# A Helical Minibinder on the Surface of CutA

The surface covered by this binder lay mostly along two helices of CutA, a divalent ion tolerance protein from Desulfovibrio. Methionine, alanine and valine side chains formed a nonpolar patch there, bordered by acidic residues, amides and neighboring loops. The binder, 74 residues long, met this surface with its first and second helices.

Target sequence: MSYLVYVTVPDTDEAEAIARMLVEARLAAGVNLLPGMRSVYRWRGAVREAGECLLTAHVSRAAFGDFCAVVRQNHSHEVPCIVALPIGEGHAPFLSWIAENSLPSKEREA

Starting binder sequence: SAAERQRRYNRIILDALLRKSDEDGSERSVKFMGRLLKKLSKRVDAEGDPENGRKLREAQRKIAALQRELAAAQ

Predicted starting complex, target first:
């Protein structure tokens, strides 16, 4: 089982750094970044607007917990938008690629 | 282990920060690097890994220099 993950990031430089960290750590097989997003939302009793960057990622179920942890560790918001949609169907070689490239490696014992 | 994975993630983050500090001195980038450095230093200090500690100190020096350069240009 793999996910299409949706994350909003307030700053493009932050989004790029997070994307590279996730792929390098094998926590996402691939990440797409779309700058120029406008967000309108309710926060602390008021309607707010902001410019943001959209980060979407292809992530196996096995990697999702660590994916969220790394995003939280590097995201400027205390409660970042991180939501996942299960991938029901897809191009089979692409689905295999997701599973193969989003697996946290077991750490060697010290 | 979860601790060993987190140590590796911190190493990856430190390496990315060091690379960014060498490549991009813009005000927006330096502000991001400073914020990340603050969060990262807390985790790396608690971790106690000597190699990550050395990389953290190097990143701190490089980013502080960039911050001073931006302040001088104001």
């Amino acid at each position: 089982m793999s996910y299409l993950v949706y994350v909003t990031v307030p700053d493009t430089d932050e989004a790029e750094a997070i994307a590279r960290m996730l792929v390098e750590a094998r926590l996402a097989a691939g990440v797409n970044l779309l700058p120029g997003m406008r967000s309108v939302y309710r926060w602390r009793g008021a309607v707010r607007e902001a410019g943001e960057c959209l980060l979407t990622a292809h992530v196996s179920r096995a990697a999702f917990g660590d994916f969220c942890a790394v995003v939280r560790q590097n995201h400027s918001h205390e409660v970042p938008c991180i939501v996942a949609l299960p991938i029901g169907e897809g191009h089979a070689p692409f689905l295999s690629w997701i599973a193969e490239n989003s697996l946290p490696s077991k750490e060697r014992e010290a | 282990s979860a601790a060993e994975r987190q140590r590796r993630y911190n190493r990856i983050i430190l390496d990315a920060l060091l690379r960014k500090s060498d490549e991009d001195g813009s005000e927006r980038s330096v502000k991001f690097m400073g914020r990340l450095l603050k969060k990262l230093s807390k985790r790396v200090d608690a971790e106690g890994d000597p190699e990550n500690g050395r990389k953290l100190r190097e990143a701190q020096r490089k980013i502080a220099a960039l911050q001073r350069e931006l302040a001088a240009a104001q």

In the starting complex, binder helix 1 lay across the target's Met21, Ala25, Asp66 and Val70, while helix 2 reached from the target's Asp13 and Glu14 to the backbone around Gln73. All structures and binding effects here were predicted by a model, so experiments might show something different.

Each mutant was made from, and compared with, the parent sequence, meaning the best design up to that point. Mutations always refer to the binder.

## The two helices and the amino terminus

The first mutant combined I13L and R35K. On binder helix 1, Ile13 had rested against the target's Met21 and Asn74; on helix 2, Arg35 had formed a salt bridge with the target's Glu14 and touched Ser76. Predicted binding was far weaker, and the parent sequence was kept. The mutant could not be placed reliably on the target. Both mutations look conservative, but one moves a side-chain branch and the other replaces a broad guanidinium group with an amine. Either or both could have been responsible.

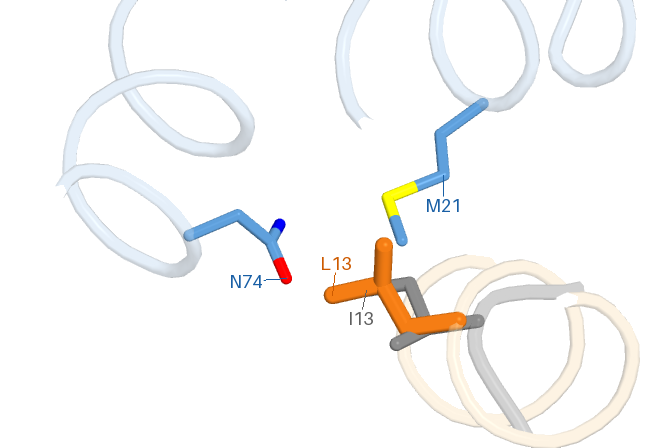
I13L overlaid on the parent's pose near target Met21 and Asn74, with the old side chain gray, the new one orange and target residues blue. Here and below, any dashes link polar atoms that lie close in one sampled model; the text counts only contacts that most of the models share.

S1N changed the binder's first residue, a loop serine with no lasting contact with CutA. Predicted binding was essentially unchanged, and the mutation was not carried forward. Asn1 found no steady partner either, as might be expected at a free chain end. Elsewhere, binder Arg8 came against the target's Ala25, and binder Arg28 lost its salt bridge to Asp13.

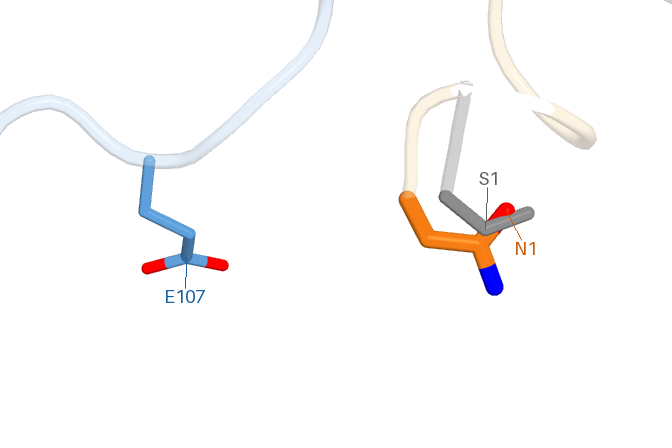
S1N, shown with target Glu107.

R5F put an aromatic ring on helix 1, where Arg5 had paired with the target's Asp66 and touched Glu107. The result was a large predicted loss, so arginine stayed. No dependable binding arrangement emerged. Phenylalanine has no charge to offer these acidic neighbors, which probably made it a poor substitute.

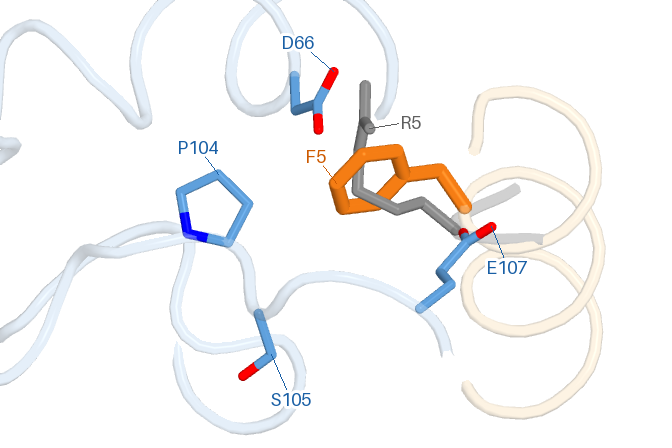
R5F overlaid on the parent's pose, with target Asp66, Pro104, Ser105 and Glu107.

On helix 2, F32L replaced a phenylalanine that had lain against the target's Glu14 and Ala17. The modelled interface improved greatly, and this mutant became the parent sequence. Leu32 kept the contact with Glu14 and touched Asp13 in place of Ala17. Even acidic residues offer nonpolar carbon atoms for packing, and the smaller leucine may have fitted against these more comfortably than a rigid ring.

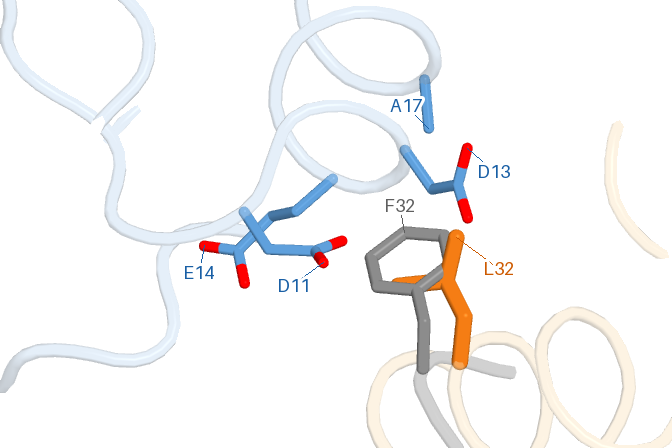
F32L among target Asp11, Asp13, Glu14 and Ala17.

## The rim of the nonpolar patch

R8H altered a helix 1 arginine that, in the new parent sequence, donated a hydrogen bond to the backbone of the target's Ala25. The mutation was predicted to weaken binding and was dropped. His8 touched the target's Ser105 instead, while binder Tyr9 gained a hydrogen bond to that residue's backbone and binder Arg5 packed against Asp66. These additions apparently did not make up for arginine's reach and charge.

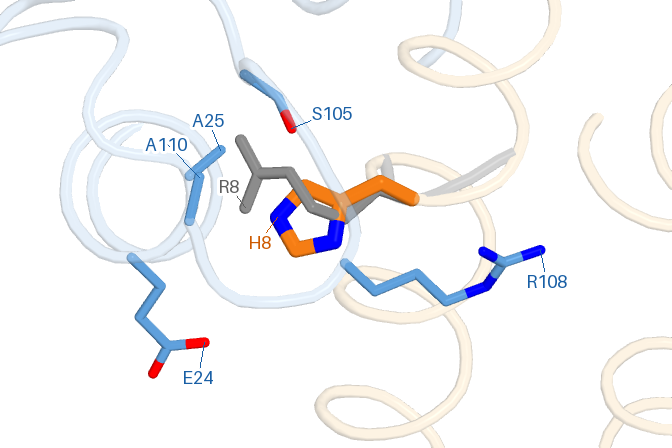
R8H, with target Glu24, Ala25, Ser105, Arg108 and Ala110.

R8V exchanged the same arginine, with its bond to the target's Ala25 backbone, for a short branched residue. The modelled interface deteriorated sharply, and Arg8 was retained. The binder's placement became uncertain. Valine's side chain cannot form hydrogen bonds and is less suited to a helix; together with the histidine result, this suggested a preference for a long, positively charged donor.

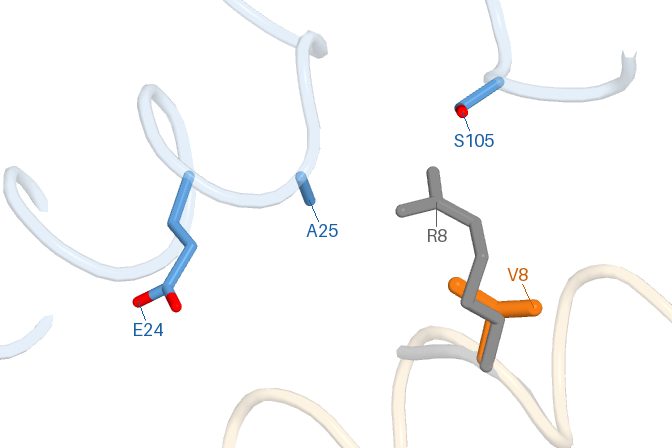
R8V superimposed on the parent's pose beside target Glu24, Ala25 and Ser105.

L32E introduced a carboxylate where binder Leu32 had touched the target's Asp13 and Glu14. Predicted binding was much weaker, so leucine remained. The binder adopted a different pose, in which Glu32 lay against the target's Pro10 and His77 and hydrogen-bonded to the histidine. Repulsion from the acidic pair was a plausible cause of the move.

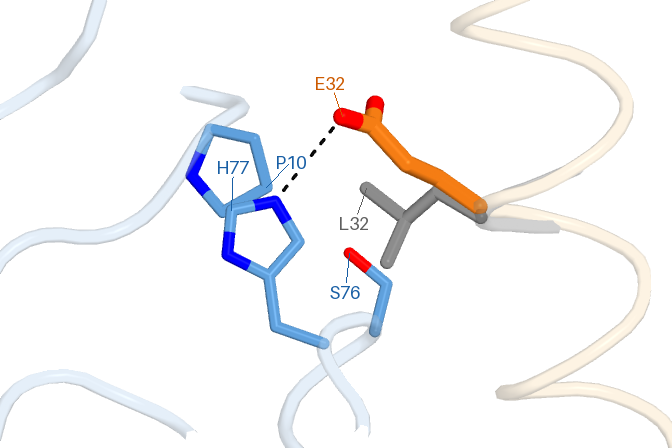
L32E near target Pro10, Ser76 and His77, with the parent binder laid onto the mutant's pose.

Back on helix 1, I12N replaced an isoleucine that had nestled against the target's Glu24 and Ala25. A large predicted loss followed, and the mutation was set aside. The model found no convincing complex. Asparagine is not much smaller than isoleucine but is polar, so the position probably depended on hydrophobic packing.

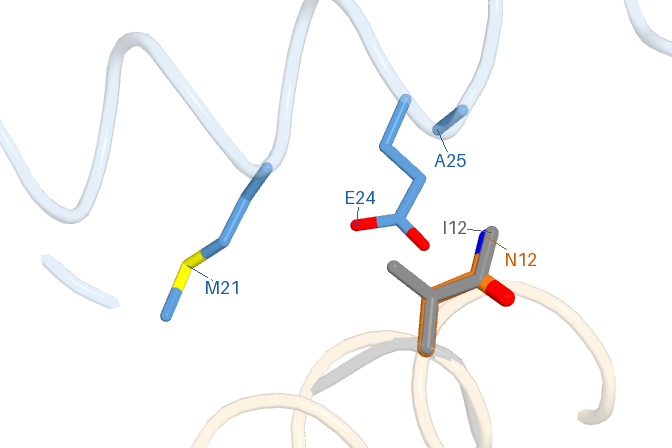
I12N overlaid on the parent's pose, with target Met21, Glu24 and Ala25.

R5E reversed the charge of binder Arg5, which in this parent sequence formed a salt bridge with the target's Asp66 and touched Pro104. It was predicted to weaken binding severely and was not kept. No well-defined pose remained. Glutamate would likely repel Asp66, although the neutral phenylalanine had also fared badly, so losing arginine may itself have been enough.

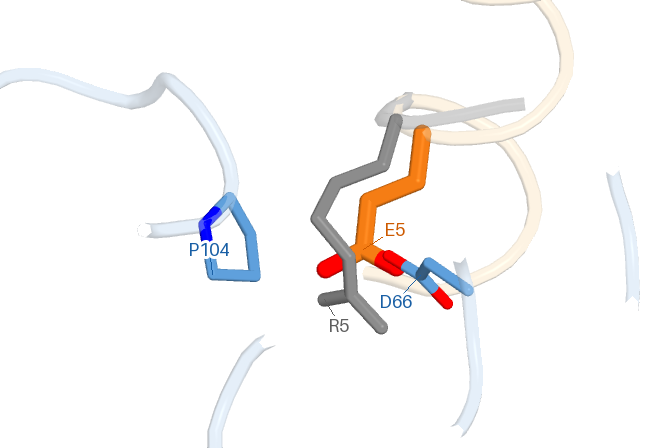
R5E placed on the parent's pose near target Asp66 and Pro104.

Q6L substituted leucine for the helix 1 glutamine that had hydrogen-bonded to the target's Gln73. The modelled interface deteriorated greatly, and Gln6 stayed. This mutant could not be positioned with confidence. Leucine would have left the target's amide without its partner, a likely cost at a polar edge of the interface.

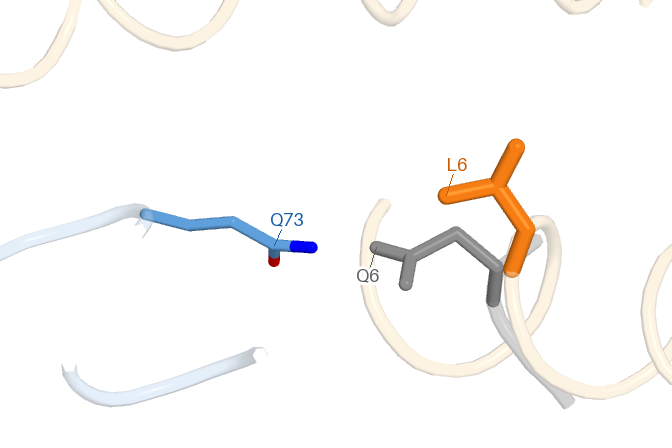
Q6L overlaid on the parent's pose beside target Gln73.

## The central contacts and helix 2

Y9I and K39T were made together. Binder Tyr9 had packed against the target's Ala25, Leu27, Asp66 and Val70 and hydrogen-bonded to Asp66. Binder Lys39 had touched the target's Gln73 and donated hydrogen bonds to the backbone of Arg72, Gln73 and His75. Predicted binding was weaker, and neither mutation was kept.

The pose shifted, leaving Ile9 against the target's Asp66, Ala69 and Val70, with Thr39 only grazing Gln73. Other contacts rearranged: binder Ala16 reached the target's Met21, for example, and binder Arg8 lost its bond to Ala25. Both mutations removed hydrogen bonds, which may explain the loss, but their contributions could not be separated.

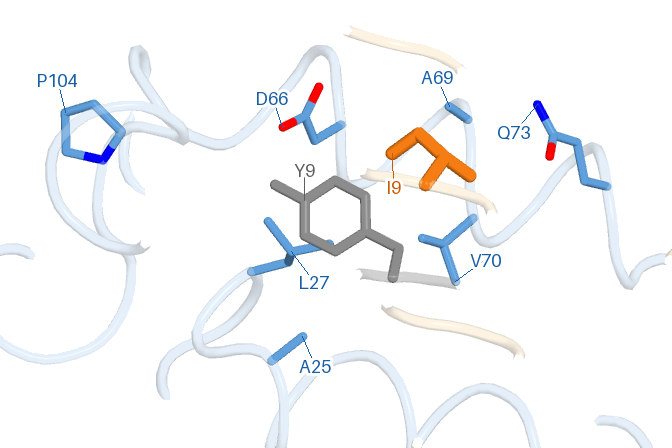
Y9I among target Ala25, Leu27, Asp66, Ala69, Val70, Gln73 and Pro104.

L32M offered another nonpolar side chain where binder Leu32 met the target's Asp13 and Glu14. The predicted loss was large, and the parent sequence stood. No trustworthy placement was found. Since phenylalanine and methionine both ranked far below leucine, hydrophobicity alone seemed insufficient; leucine's compact, branched shape probably mattered.

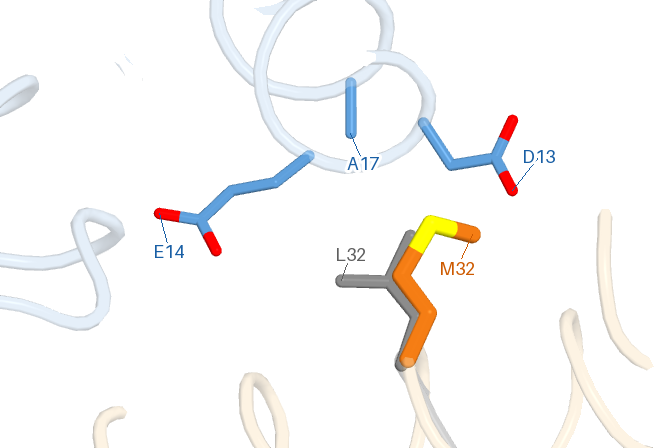
L32M superimposed on the parent's pose, with target Asp13, Glu14 and Ala17.

A turn farther along helix 2, L36S replaced the leucine that had leaned on the target's Asn74. Predicted binding was far weaker, so Leu36 was retained. The binder had no clear position on CutA. A small, polar serine may have left a gap where leucine had covered the target's surface.

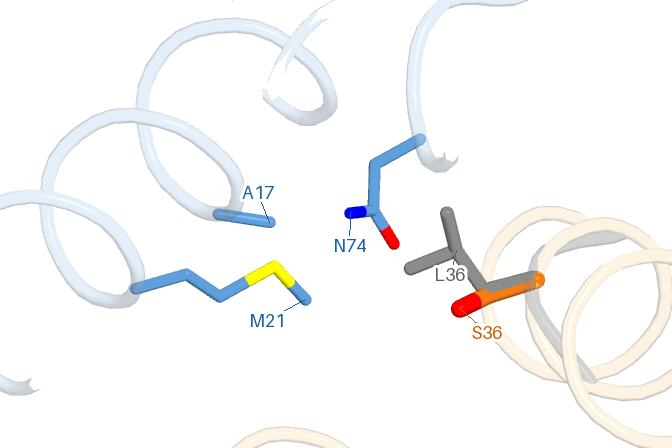
L36S overlaid on the parent's pose near target Ala17, Met21 and Asn74.

K38R changed a helix 2 lysine that had no persistent target contact. The modelled interface was about as good as before, and lysine was kept. Arg38 likewise stayed out of contact, and preserving the charge at such a position presumably altered little.

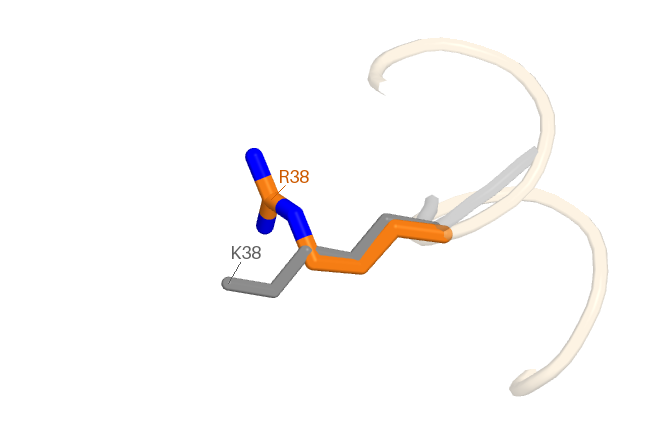
K38R, with no target residue near enough to be drawn.

## Around the target's Met21 and its helix

I13T placed a smaller, hydroxyl-bearing residue on helix 1, where Ile13 of the parent sequence touched the target's Met21. The mutation was predicted to strengthen binding and joined F32L in the parent sequence. Thr13 lay against the target's Asn74 and hydrogen-bonded to it. Threonine keeps isoleucine's branch at the beta carbon while supplying a partner for the amide, which may explain the gain.

Neighboring contacts changed too. Binder Tyr9 left the target's Ala25 for Ala69 and Gln73, and binder Arg8 took over the Asp66 salt bridge from Arg5, which also lost contact with Pro104.

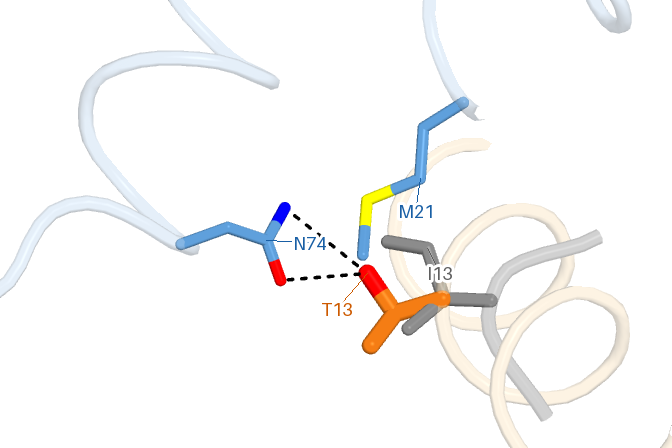
I13T beside target Met21 and Asn74.

T13Y exchanged that threonine, packed against and bonded to the target's Asn74, for an aromatic residue that also bears a hydroxyl. The modelled interface deteriorated drastically, and Thr13 stayed. No reliable pose was obtained. Tyrosine carries its hydroxyl much farther from the backbone, and its ring was probably too bulky for the site.

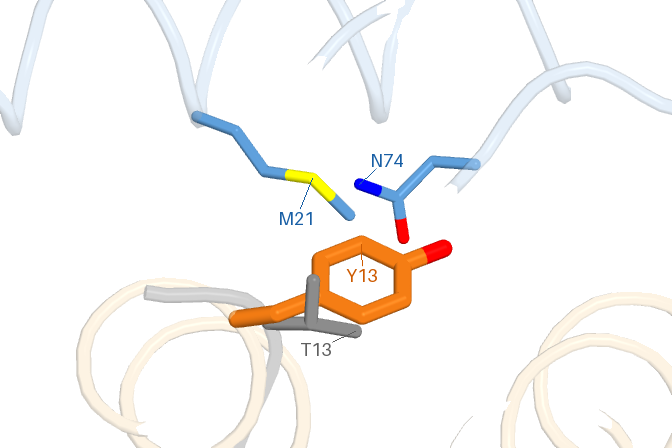
T13Y placed on the parent's pose, with target Met21 and Asn74.

A16Y and R19K came as a pair on helix 1. Binder Ala16 had touched the target's Met21, while binder Arg19 had formed a salt bridge with Glu24 and sat near the target's similarly charged Arg20. The pair gave a predicted gain, and both mutations entered the parent sequence.

Tyr16 spread across the target's Ala17, Arg20 and Met21, and Lys19 kept the Glu24 salt bridge without the close approach to Arg20. Broader packing, less repulsion or both could have helped, although binder Lys20 now lay near Arg20 instead. Binder Arg8 also gave up its Asp66 salt bridge and touched the target's Lys106. Neither mutation was tested alone.

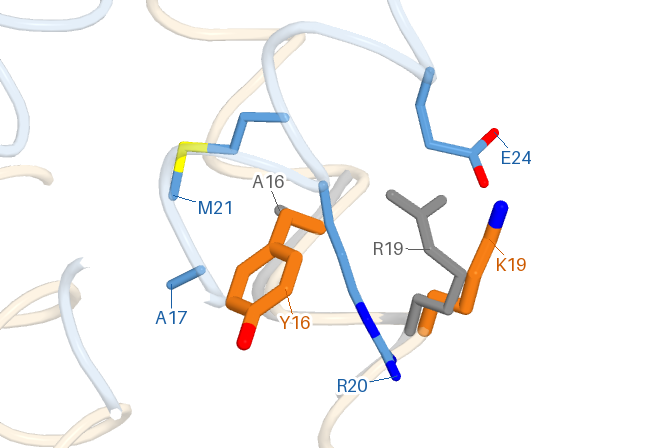
A16Y and R19K, with target Ala17, Arg20, Met21 and Glu24.

On helix 2, R28K replaced the arginine that paired with the target's Asp13. There was no appreciable predicted gain or loss, and the parent sequence kept Arg28. Lys28 made the same salt bridge, suggesting that either positive side chain could serve.

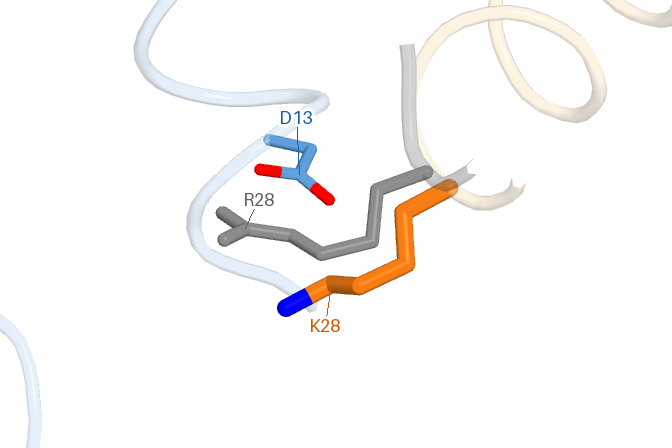
R28K beside target Asp13.

T13L put leucine in place of binder Thr13, which by then touched the target's Met21 while hydrogen-bonding to Asn74. Predicted binding was much weaker, and threonine was retained. Leu13 still touched Met21, but the hydrogen bond vanished and the binder shifted. Binder Tyr9 moved from the target's Ala69 and Gln73 back to Ala25 and Leu27, binder Arg5 regained Asp66, and binder Arg8 lost Lys106. Taken with isoleucine and tyrosine, this suggested a site suited to a compact, beta-branched residue, ideally one able to bond to Asn74.

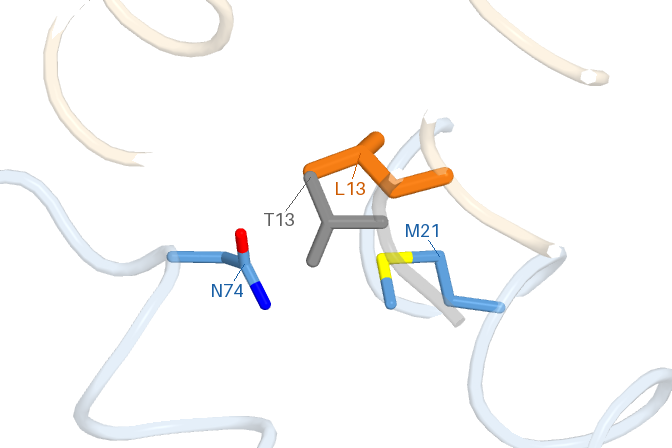
T13L, shown with target Met21 and Asn74.

## The interface as a whole

The best design carried I13T, A16Y, R19K and F32L, and its predicted binding was far stronger than that of the starting sequence. Its interface was modelled with confidence.

Final binder sequence: SAAERQRRYNRITLDYLLKKSDEDGSERSVKLMGRLLKKLSKRVDAEGDPENGRKLREAQRKIAALQRELAAAQ

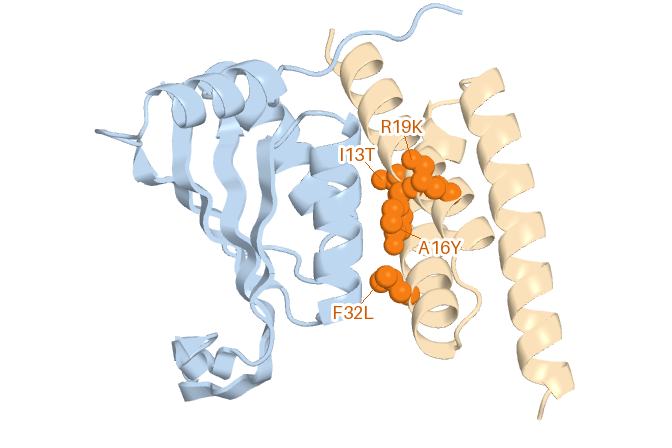
The whole final complex, with the target pale blue, the binder pale orange and side chains that differ from the start as orange spheres.

On binder helix 1, the predictions favored a hydrophobic Ile12 over the target's Met21, Ala25 and Val70, and a small, beta-branched Thr13 bonded to Asn74. Tyrosines flanked these residues, with Tyr9 bonded to the target's Asp66 and Tyr16 covering Ala17, Arg20 and Met21, while binder Lys19 paired with Glu24. Positions 9, 16 and 19, however, were changed only in double mutants. Nearer the amino terminus, the predictions favored an amide at position 6 for the target's Gln73 and arginines at 5 and 8. Binder Arg8 ended up bonded to the backbone of the target's Ser105 and Lys106. Arg5 had no steady contact in the final complex, so those contacts did not explain its earlier importance.

On binder helix 2, the predictions favored leucine at 32 against the target's Asp13 and Glu14, and leucine at 36 against Asn74. Basic residues surrounded them: arginine or lysine at 28 paired with the target's Asp13, Arg35 paired with Asp11, and Lys39 and Arg43 bonded to the target's backbone at His75 and Gln73, respectively. The mutations at positions 1 and 38, which lacked steady contacts, made little difference.

The predictions disfavored acidic residues at binder positions 5 and 32, loss of the polar side chains at 5, 6 and 8, small polar residues at 12 and 36, and leucine or tyrosine at 13. They also favored a specific shape over nonpolar character alone, most clearly at position 32, where neither phenylalanine nor methionine came close to leucine.